The target is a winged helix-turn-helix domain-containing protein from Lactobacillus.

Target sequence: MSLVSILLNKLLIFFSNKNTIRYTKIFSNLSKQDKKFVLAMAQSSNERVTIKEIREKLNQPSNFIANYRRRLLDDRIIKATNYGEVAFTLPFFKEYILQQYRFEQKMDY

Starting minibinder: SNLSPEEMHEVYRRRFKELTQRFMAARRNGDKREMRRVIGEVQSALDAVQNDPNAAFHALLIDMAELLLAAMRTALAQA

The two are predicted to dock like this:
């Protein structure tokens, strides 16, 4: 499948998702720790992110990481893709998170 | 006539979904005239969102629609 075909399919999934209006609300409702977890995921070069990579970026105990993972799974923000791997369920949510993070840093001064 | 920003977001989202579906169908059929027509309609819809008084509320939708337009133009050039 060509790169443009992959992109068109991802955009169709995005525009088919009624939750796109709710990305701001979803993100704002995340706890500070949960926001750090999803930011660590969004900063990964991989769409499927290992819990090891997330834990290393957050530098927190495994039981705290497991609690964040459990909440985000229950809220259907992320999904388990393989053993010890997670990915976003919401199309282009990674891009939304990165955009919001850059915007908030500009407004902090 | 006075739709909320949330209601207008749904109007725009549905329009871009429909246009994406039409483009992909035209592409499967090799119908370049329809592909060009859809690109024009996406541009018009994007212009409408960008001129909306609540355009900031629709910032993500605008970004994705701009990416959609670029992807469609690339696909047409390769067709």

All structures and binding effects here are computed, not measured, and may be mistaken.

The first round introduces F16Y/L67V into the binder. F16, in helix 1, rests against target F15, while L67, in helix 3, meets target L7 and L11. The modelled interaction is essentially unchanged, and the starting design remains the parent sequence. Both replacements keep the same partners, which suggests room for an added hydroxyl at 16 and a shorter hydrophobic side chain at 67.

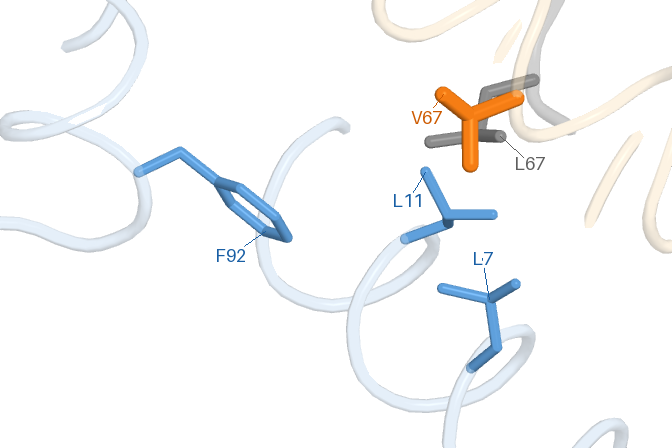
L67V beside target L7, L11 and F92, with the old side chain in gray, the new one in orange and target residues in blue. In every panel, a dashed line is a polar contact in that particular model; only those that persist from model to model count as bonds in the text.

Next comes R13L/L61V. Binder R13 hydrogen-bonds to the backbone of target F15 and lies against F15 and K18; binder L61 also contacts F15. Predicted binding stays level, and the pair is set aside. L13 retains only the F15 contact and V61 has no steady partner, but binder H9 gains hydrogen bonds to target T20 and the I21 backbone, perhaps offsetting the losses.

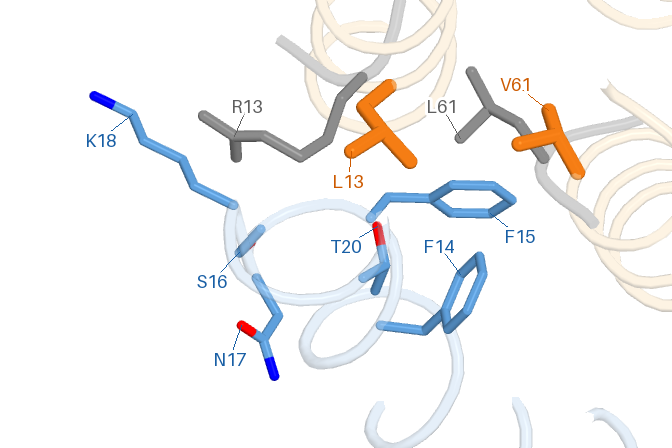
R13L/L61V with target F14, F15, K18 and T20.

L61S/L68N places polar side chains in helix 3, where both leucines touch target F15 and L68 also reaches L11. The variant is predicted to bind about as tightly as the parent sequence and is not kept. S61 only grazes F15, N68 keeps the leucine's partners, and binder A75 leaves target V4. The contacts do not explain why this hydrophobic surface tolerates the added polarity.

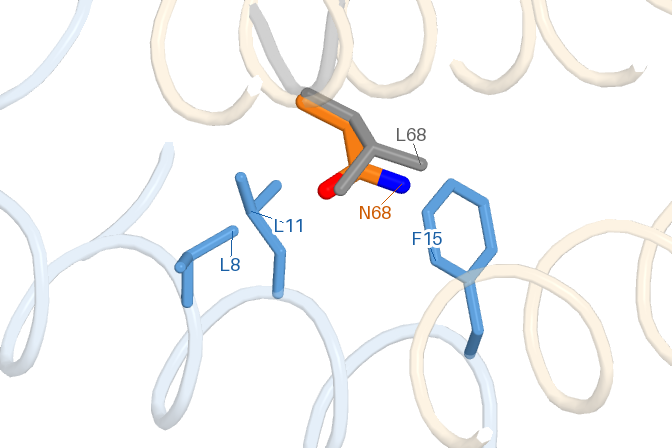
L68N near target L8, L11 and F15, with the old binder superposed on the new pose.

R27E reverses the charge of a helix 1 residue that hydrogen-bonds to target S5 and leans on L8. The modelled interaction holds steady, so R27 stays. The glutamate scarcely reaches either residue, implying that the arginine's contacts add little.

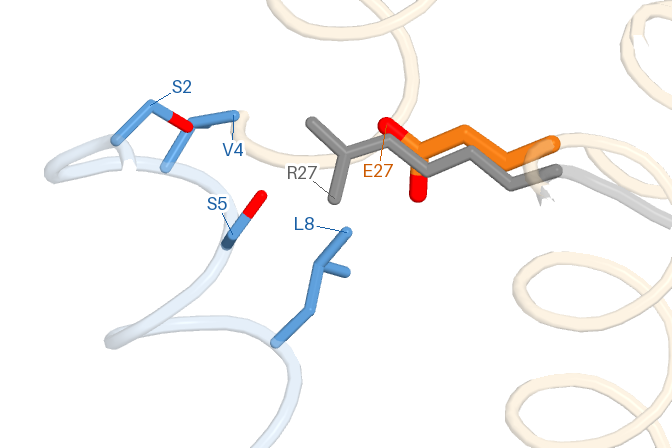
R27E with target S2, V4, S5 and L8.

The fifth round pairs two helix 3 mutations, L60F/D63Y. L60 sits against target F14, Y23 and Y96, and D63 hydrogen-bonds to target Q99. The modelled interaction gets stronger, and this variant becomes the parent sequence. F60 keeps the leucine's partners and adds target E95, whereas Y63 merely brushes Q99 and binder M64 loses target L11. A phenyl ring plausibly fills this aromatic site more fully, although the two mutations' effects cannot be separated.

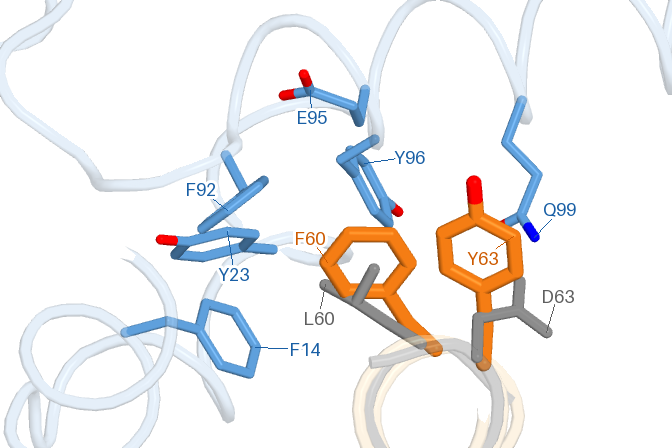
L60F/D63Y among target F14, Y23, E95, Y96 and Q99.

A71W enlarges a helix 3 alanine that faces target L7 and L8. Predicted affinity hardly moves, and the alanine is retained. The tryptophan spreads over target L3, V4, L7 and L11, but binder L67 loses L7, and binder T74 and A75 lose V4. The large ring appears to gain contact at its neighbours' expense.

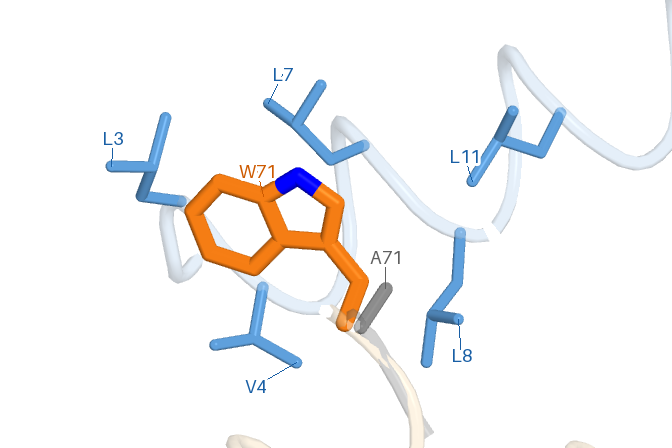
A71W with target L3, V4, L7, L8 and L11.

Q50R/Q78E alters Q50 in helix 2, which has no steady target contact, and Q78 in helix 3, which just skims target V4. The modelled interaction is no different, and neither mutation is adopted. The new side chains remain equally peripheral, probably too remote for their charges to matter.

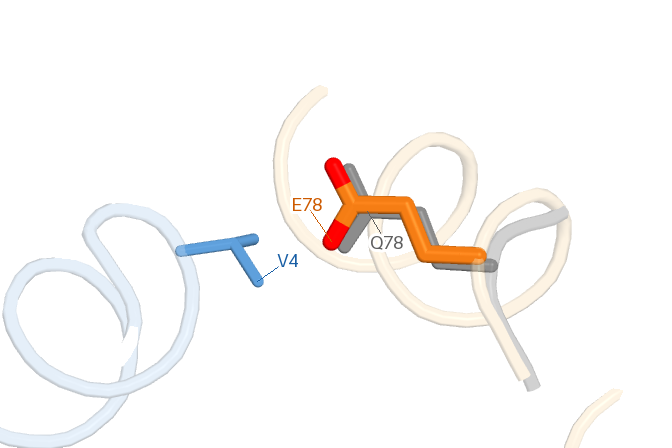
Q78E beside target V4.

With L67K, a charged side chain replaces the binder leucine lying on target L7 and L11. The design is predicted to bind much as before, and the parent sequence stands. K67 only glances off target L11 and F92, so close hydrophobic packing here seems dispensable.

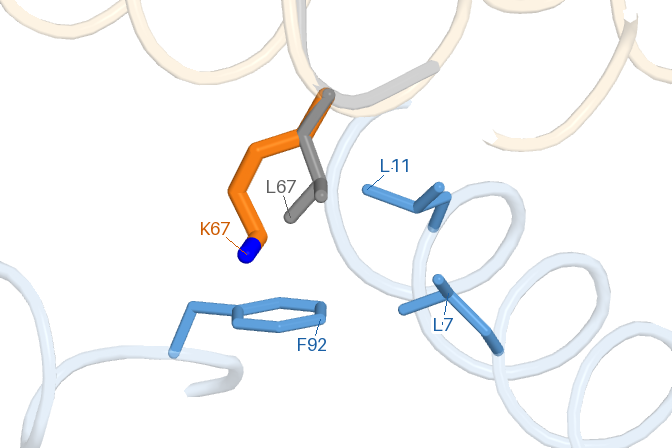
L67K near target L7, L11 and F92.

R13L now returns alone, removing the arginine that bonds to the target F15 backbone and touches F15 and K18. Predicted binding is unaltered, and the mutation is dropped. Leucine again contacts just F15. The hydrogen bond may be worth little, or its loss may be balanced by removing a positive charge beside target K18.

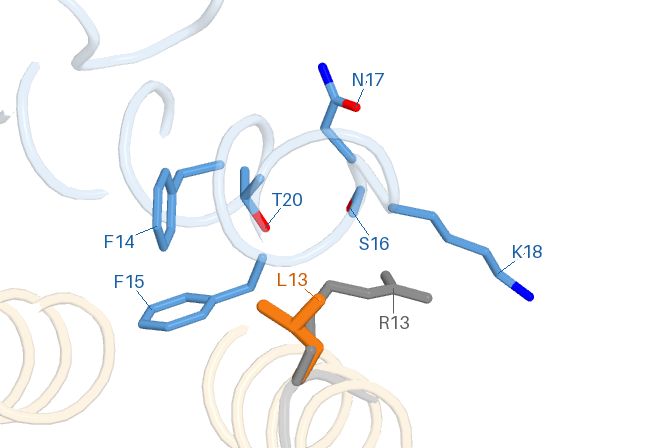
R13L with target F15, S16 and K18.

Round ten tests M24I/L67I. In helix 1, M24 spans target L8, N9 and L12, while L67 still meets target L7 and L11. The modelled interaction neither strengthens nor weakens, leaving the parent sequence in place. I24 gives up N9, I67 gives up L7 and binder A71 loses L8, while binder R27 gains a hydrogen bond to target S2. The remaining hydrophobic contacts apparently suffice.

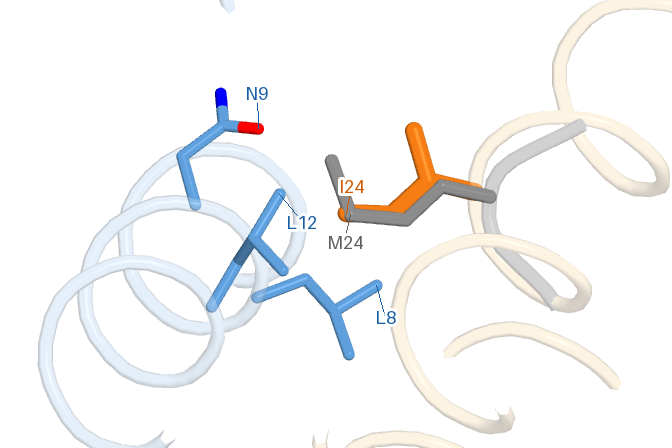
M24I with target L8, N9 and L12.

E6I/F57D changes the binder residues in helices 1 and 3 that both touch target I21. The variant is predicted to bind comparably and is not carried forward. I6 finds no steady partner and D57 hardly meets I21, suggesting that neither original contact is essential.

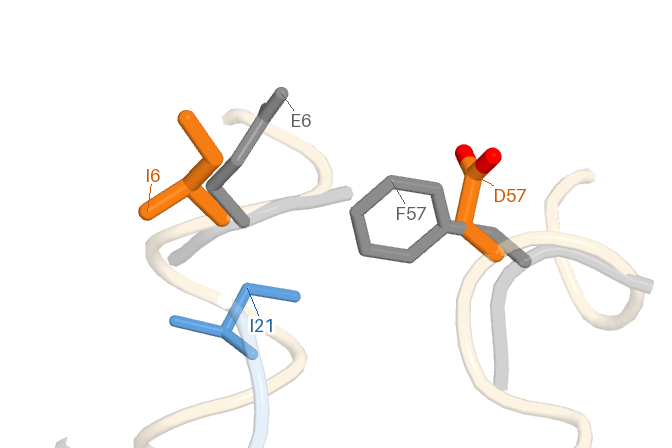
E6I/F57D around target I21.

R13V/R27T replaces two helix 1 arginines. R13 bonds to the target F15 backbone and contacts F15 and K18, while R27 bonds to target S5. This design is predicted to bind more tightly and takes over as the parent sequence. V13 touches only F15, T27 has no steady partner, and binder M24 loses target L8, so the contacts do not account for the gain. Less positive charge near target K18 could help, but R13L and R27E each removed an arginine without benefit, and neither new mutation can be credited alone.

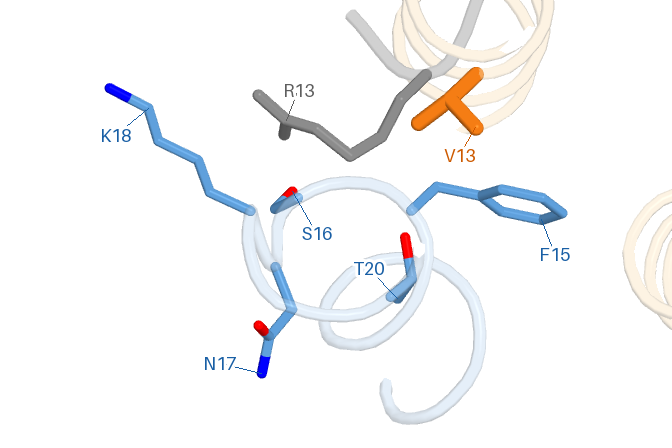
R13V with target F15, S16 and K18.

A65M/A75F enlarges two alanines of helix 3: A65, which grazes target F15, and A75, which rests on target V4. The modelled interaction gets much weaker, and both mutations are discarded. M65 now presses on F15, and F75 on V4 and L8. Other contacts appear, including binder A56 with target F103, but binder V13, M24 and F57 lose target F15, N9 and I21, respectively. The added bulk at one or both positions may shift how the helices sit.

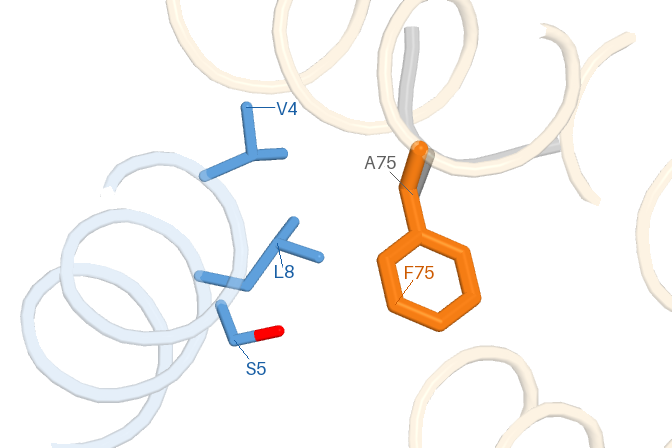
A75F with target V4, S5 and L8.

In K17R/A59H, the helix 1 lysine being replaced lies along target F15 and S16, and the helix 3 alanine is at the fringe of target Q99. Predicted affinity is about the same, so the parent sequence is retained. R17 adds a hydrogen bond to the F15 backbone, H59 bonds to target Q100 and touches F103, and binder Y63 settles against Q99. The new bonds may do little more than replace bonds to water.

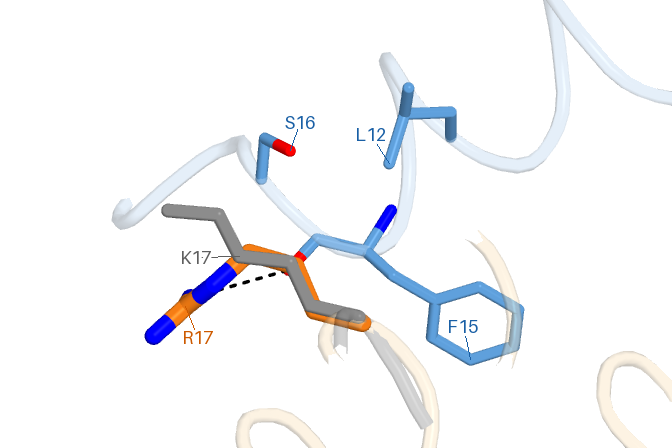
K17R with target L12, F15 and S16.

F60L/A71F restores leucine where binder F60 meets target F14, Y23, E95 and Y96, and puts a ring where binder A71 meets target L7 and L8. The variant is predicted to bind far more weakly and is rejected. L60 loses Y23, while F71 adds L11. Binder Y63 and M64 gain target Q99 and L11, but binder M24 leaves target N9 and L12, and L67 leaves L7. The earlier tolerance of W71 points toward the loss of F60, though F71 could also be disturbing the fit.

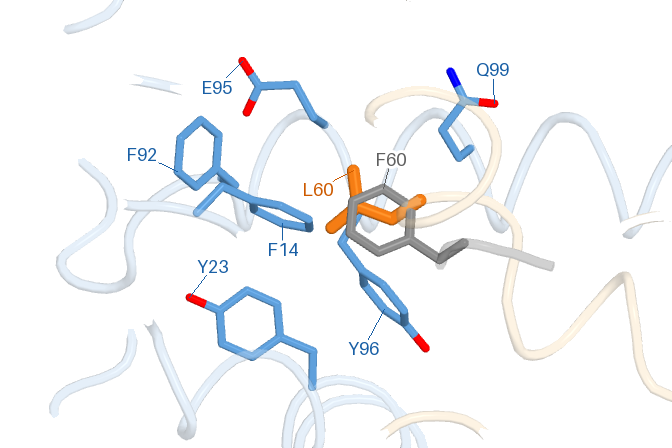
F60L among target F14, Y23, E95 and Y96.

H9Y exchanges a helix 1 histidine that touches target I21. The modelled interaction gets stronger, making this the new parent sequence. Y9 lies against both target T20 and I21 and hydrogen-bonds to T20, while binder F57 loses I21. Histidine formed a bond to T20 in some earlier variants that showed no gain, so the benefit probably involves the larger ring's packing as well.

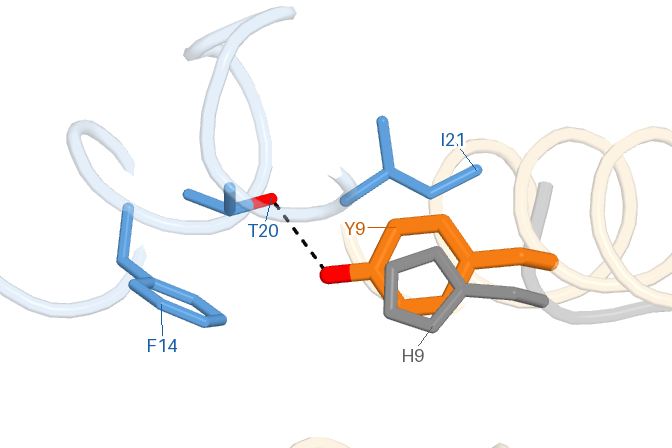
H9Y with target F14, T20 and I21.

F57Y adds a hydroxyl to a helix 3 residue that now lacks a steady target contact. Predicted binding shows no real change, and F57 is kept. The tyrosine only brushes target I21, likely too lightly to contribute.

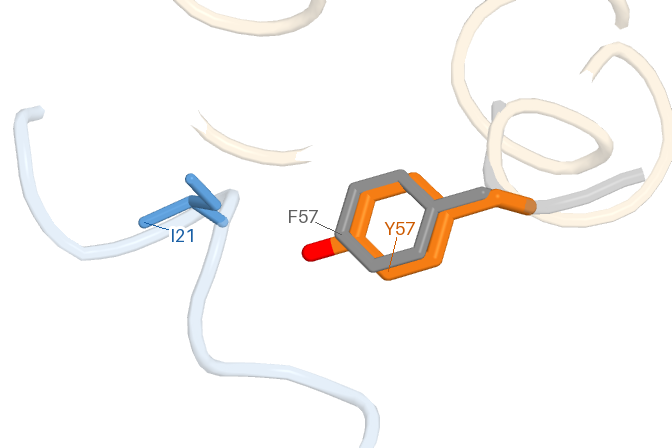
F57Y beside target I21.

Y9L substitutes leucine for the binder tyrosine that contacts target T20 and I21 and hydrogen-bonds to T20. The design is predicted to bind more weakly, so Y9 stays. Leucine touches both residues but cannot form the bond. Binder E6 also loses target I21, and binder L61 and M64 lose target F15, suggesting that the tyrosine helps position the wider interface.

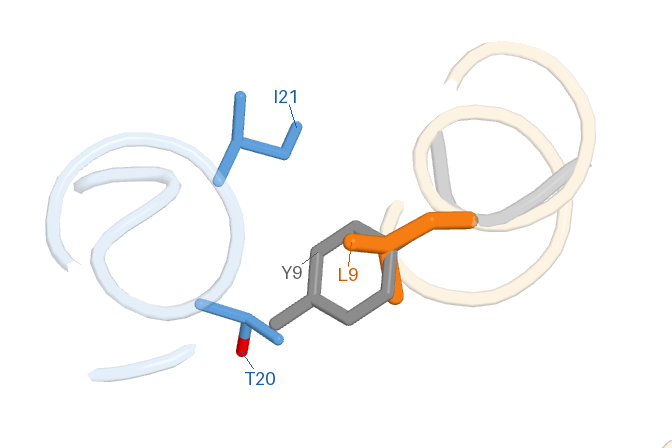
Y9L with target T20 and I21, with the old binder superposed on the new pose.

The best design overall carries H9Y/R13V/R27T/L60F/D63Y. It is predicted to bind far more tightly than the starting design, with a confidently modelled interface.

Final sequence: SNLSPEEMYEVYVRRFKELTQRFMAATRNGDKREMRRVIGEVQSALDAVQNDPNAAFHAFLIYMAELLLAAMRTALAQA

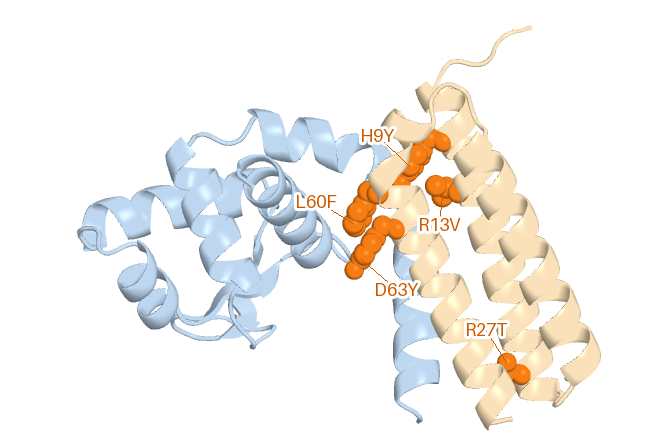
The final complex, with the target in pale blue, the binder in pale orange and side chains that differ from the start as orange spheres.

For this target, the predictions favor a largely hydrophobic face formed by binder helices 1 and 3. Binder V13, F16, K17, L61, M64 and L68 surround target F15; binder T20, Q21 and M24 cover target L12; and binder F23, L67, A71, T74 and A75 follow target V4, L7, L8 and L11. The clearest preference is for tyrosine at binder position 9, offering a ring and a hydrogen bond to target T20. Phenylalanine at 60, against target F14, Y23, E95 and Y96, also appears favored, as do valine at 13 and threonine at 27, though these were changed only in pairs.

Binder positions 57, 61, 67 and 68 tolerate polar side chains in the models, and extra hydrogen bonds from 17 and 59 bring no predicted gain. The changes to avoid are leucine at 9, enlarging 65 and 75 together, and combining leucine at 60 with phenylalanine at 71. Added bulk along helix 3 calls for caution, since in the models its new contacts often come at the cost of existing ones.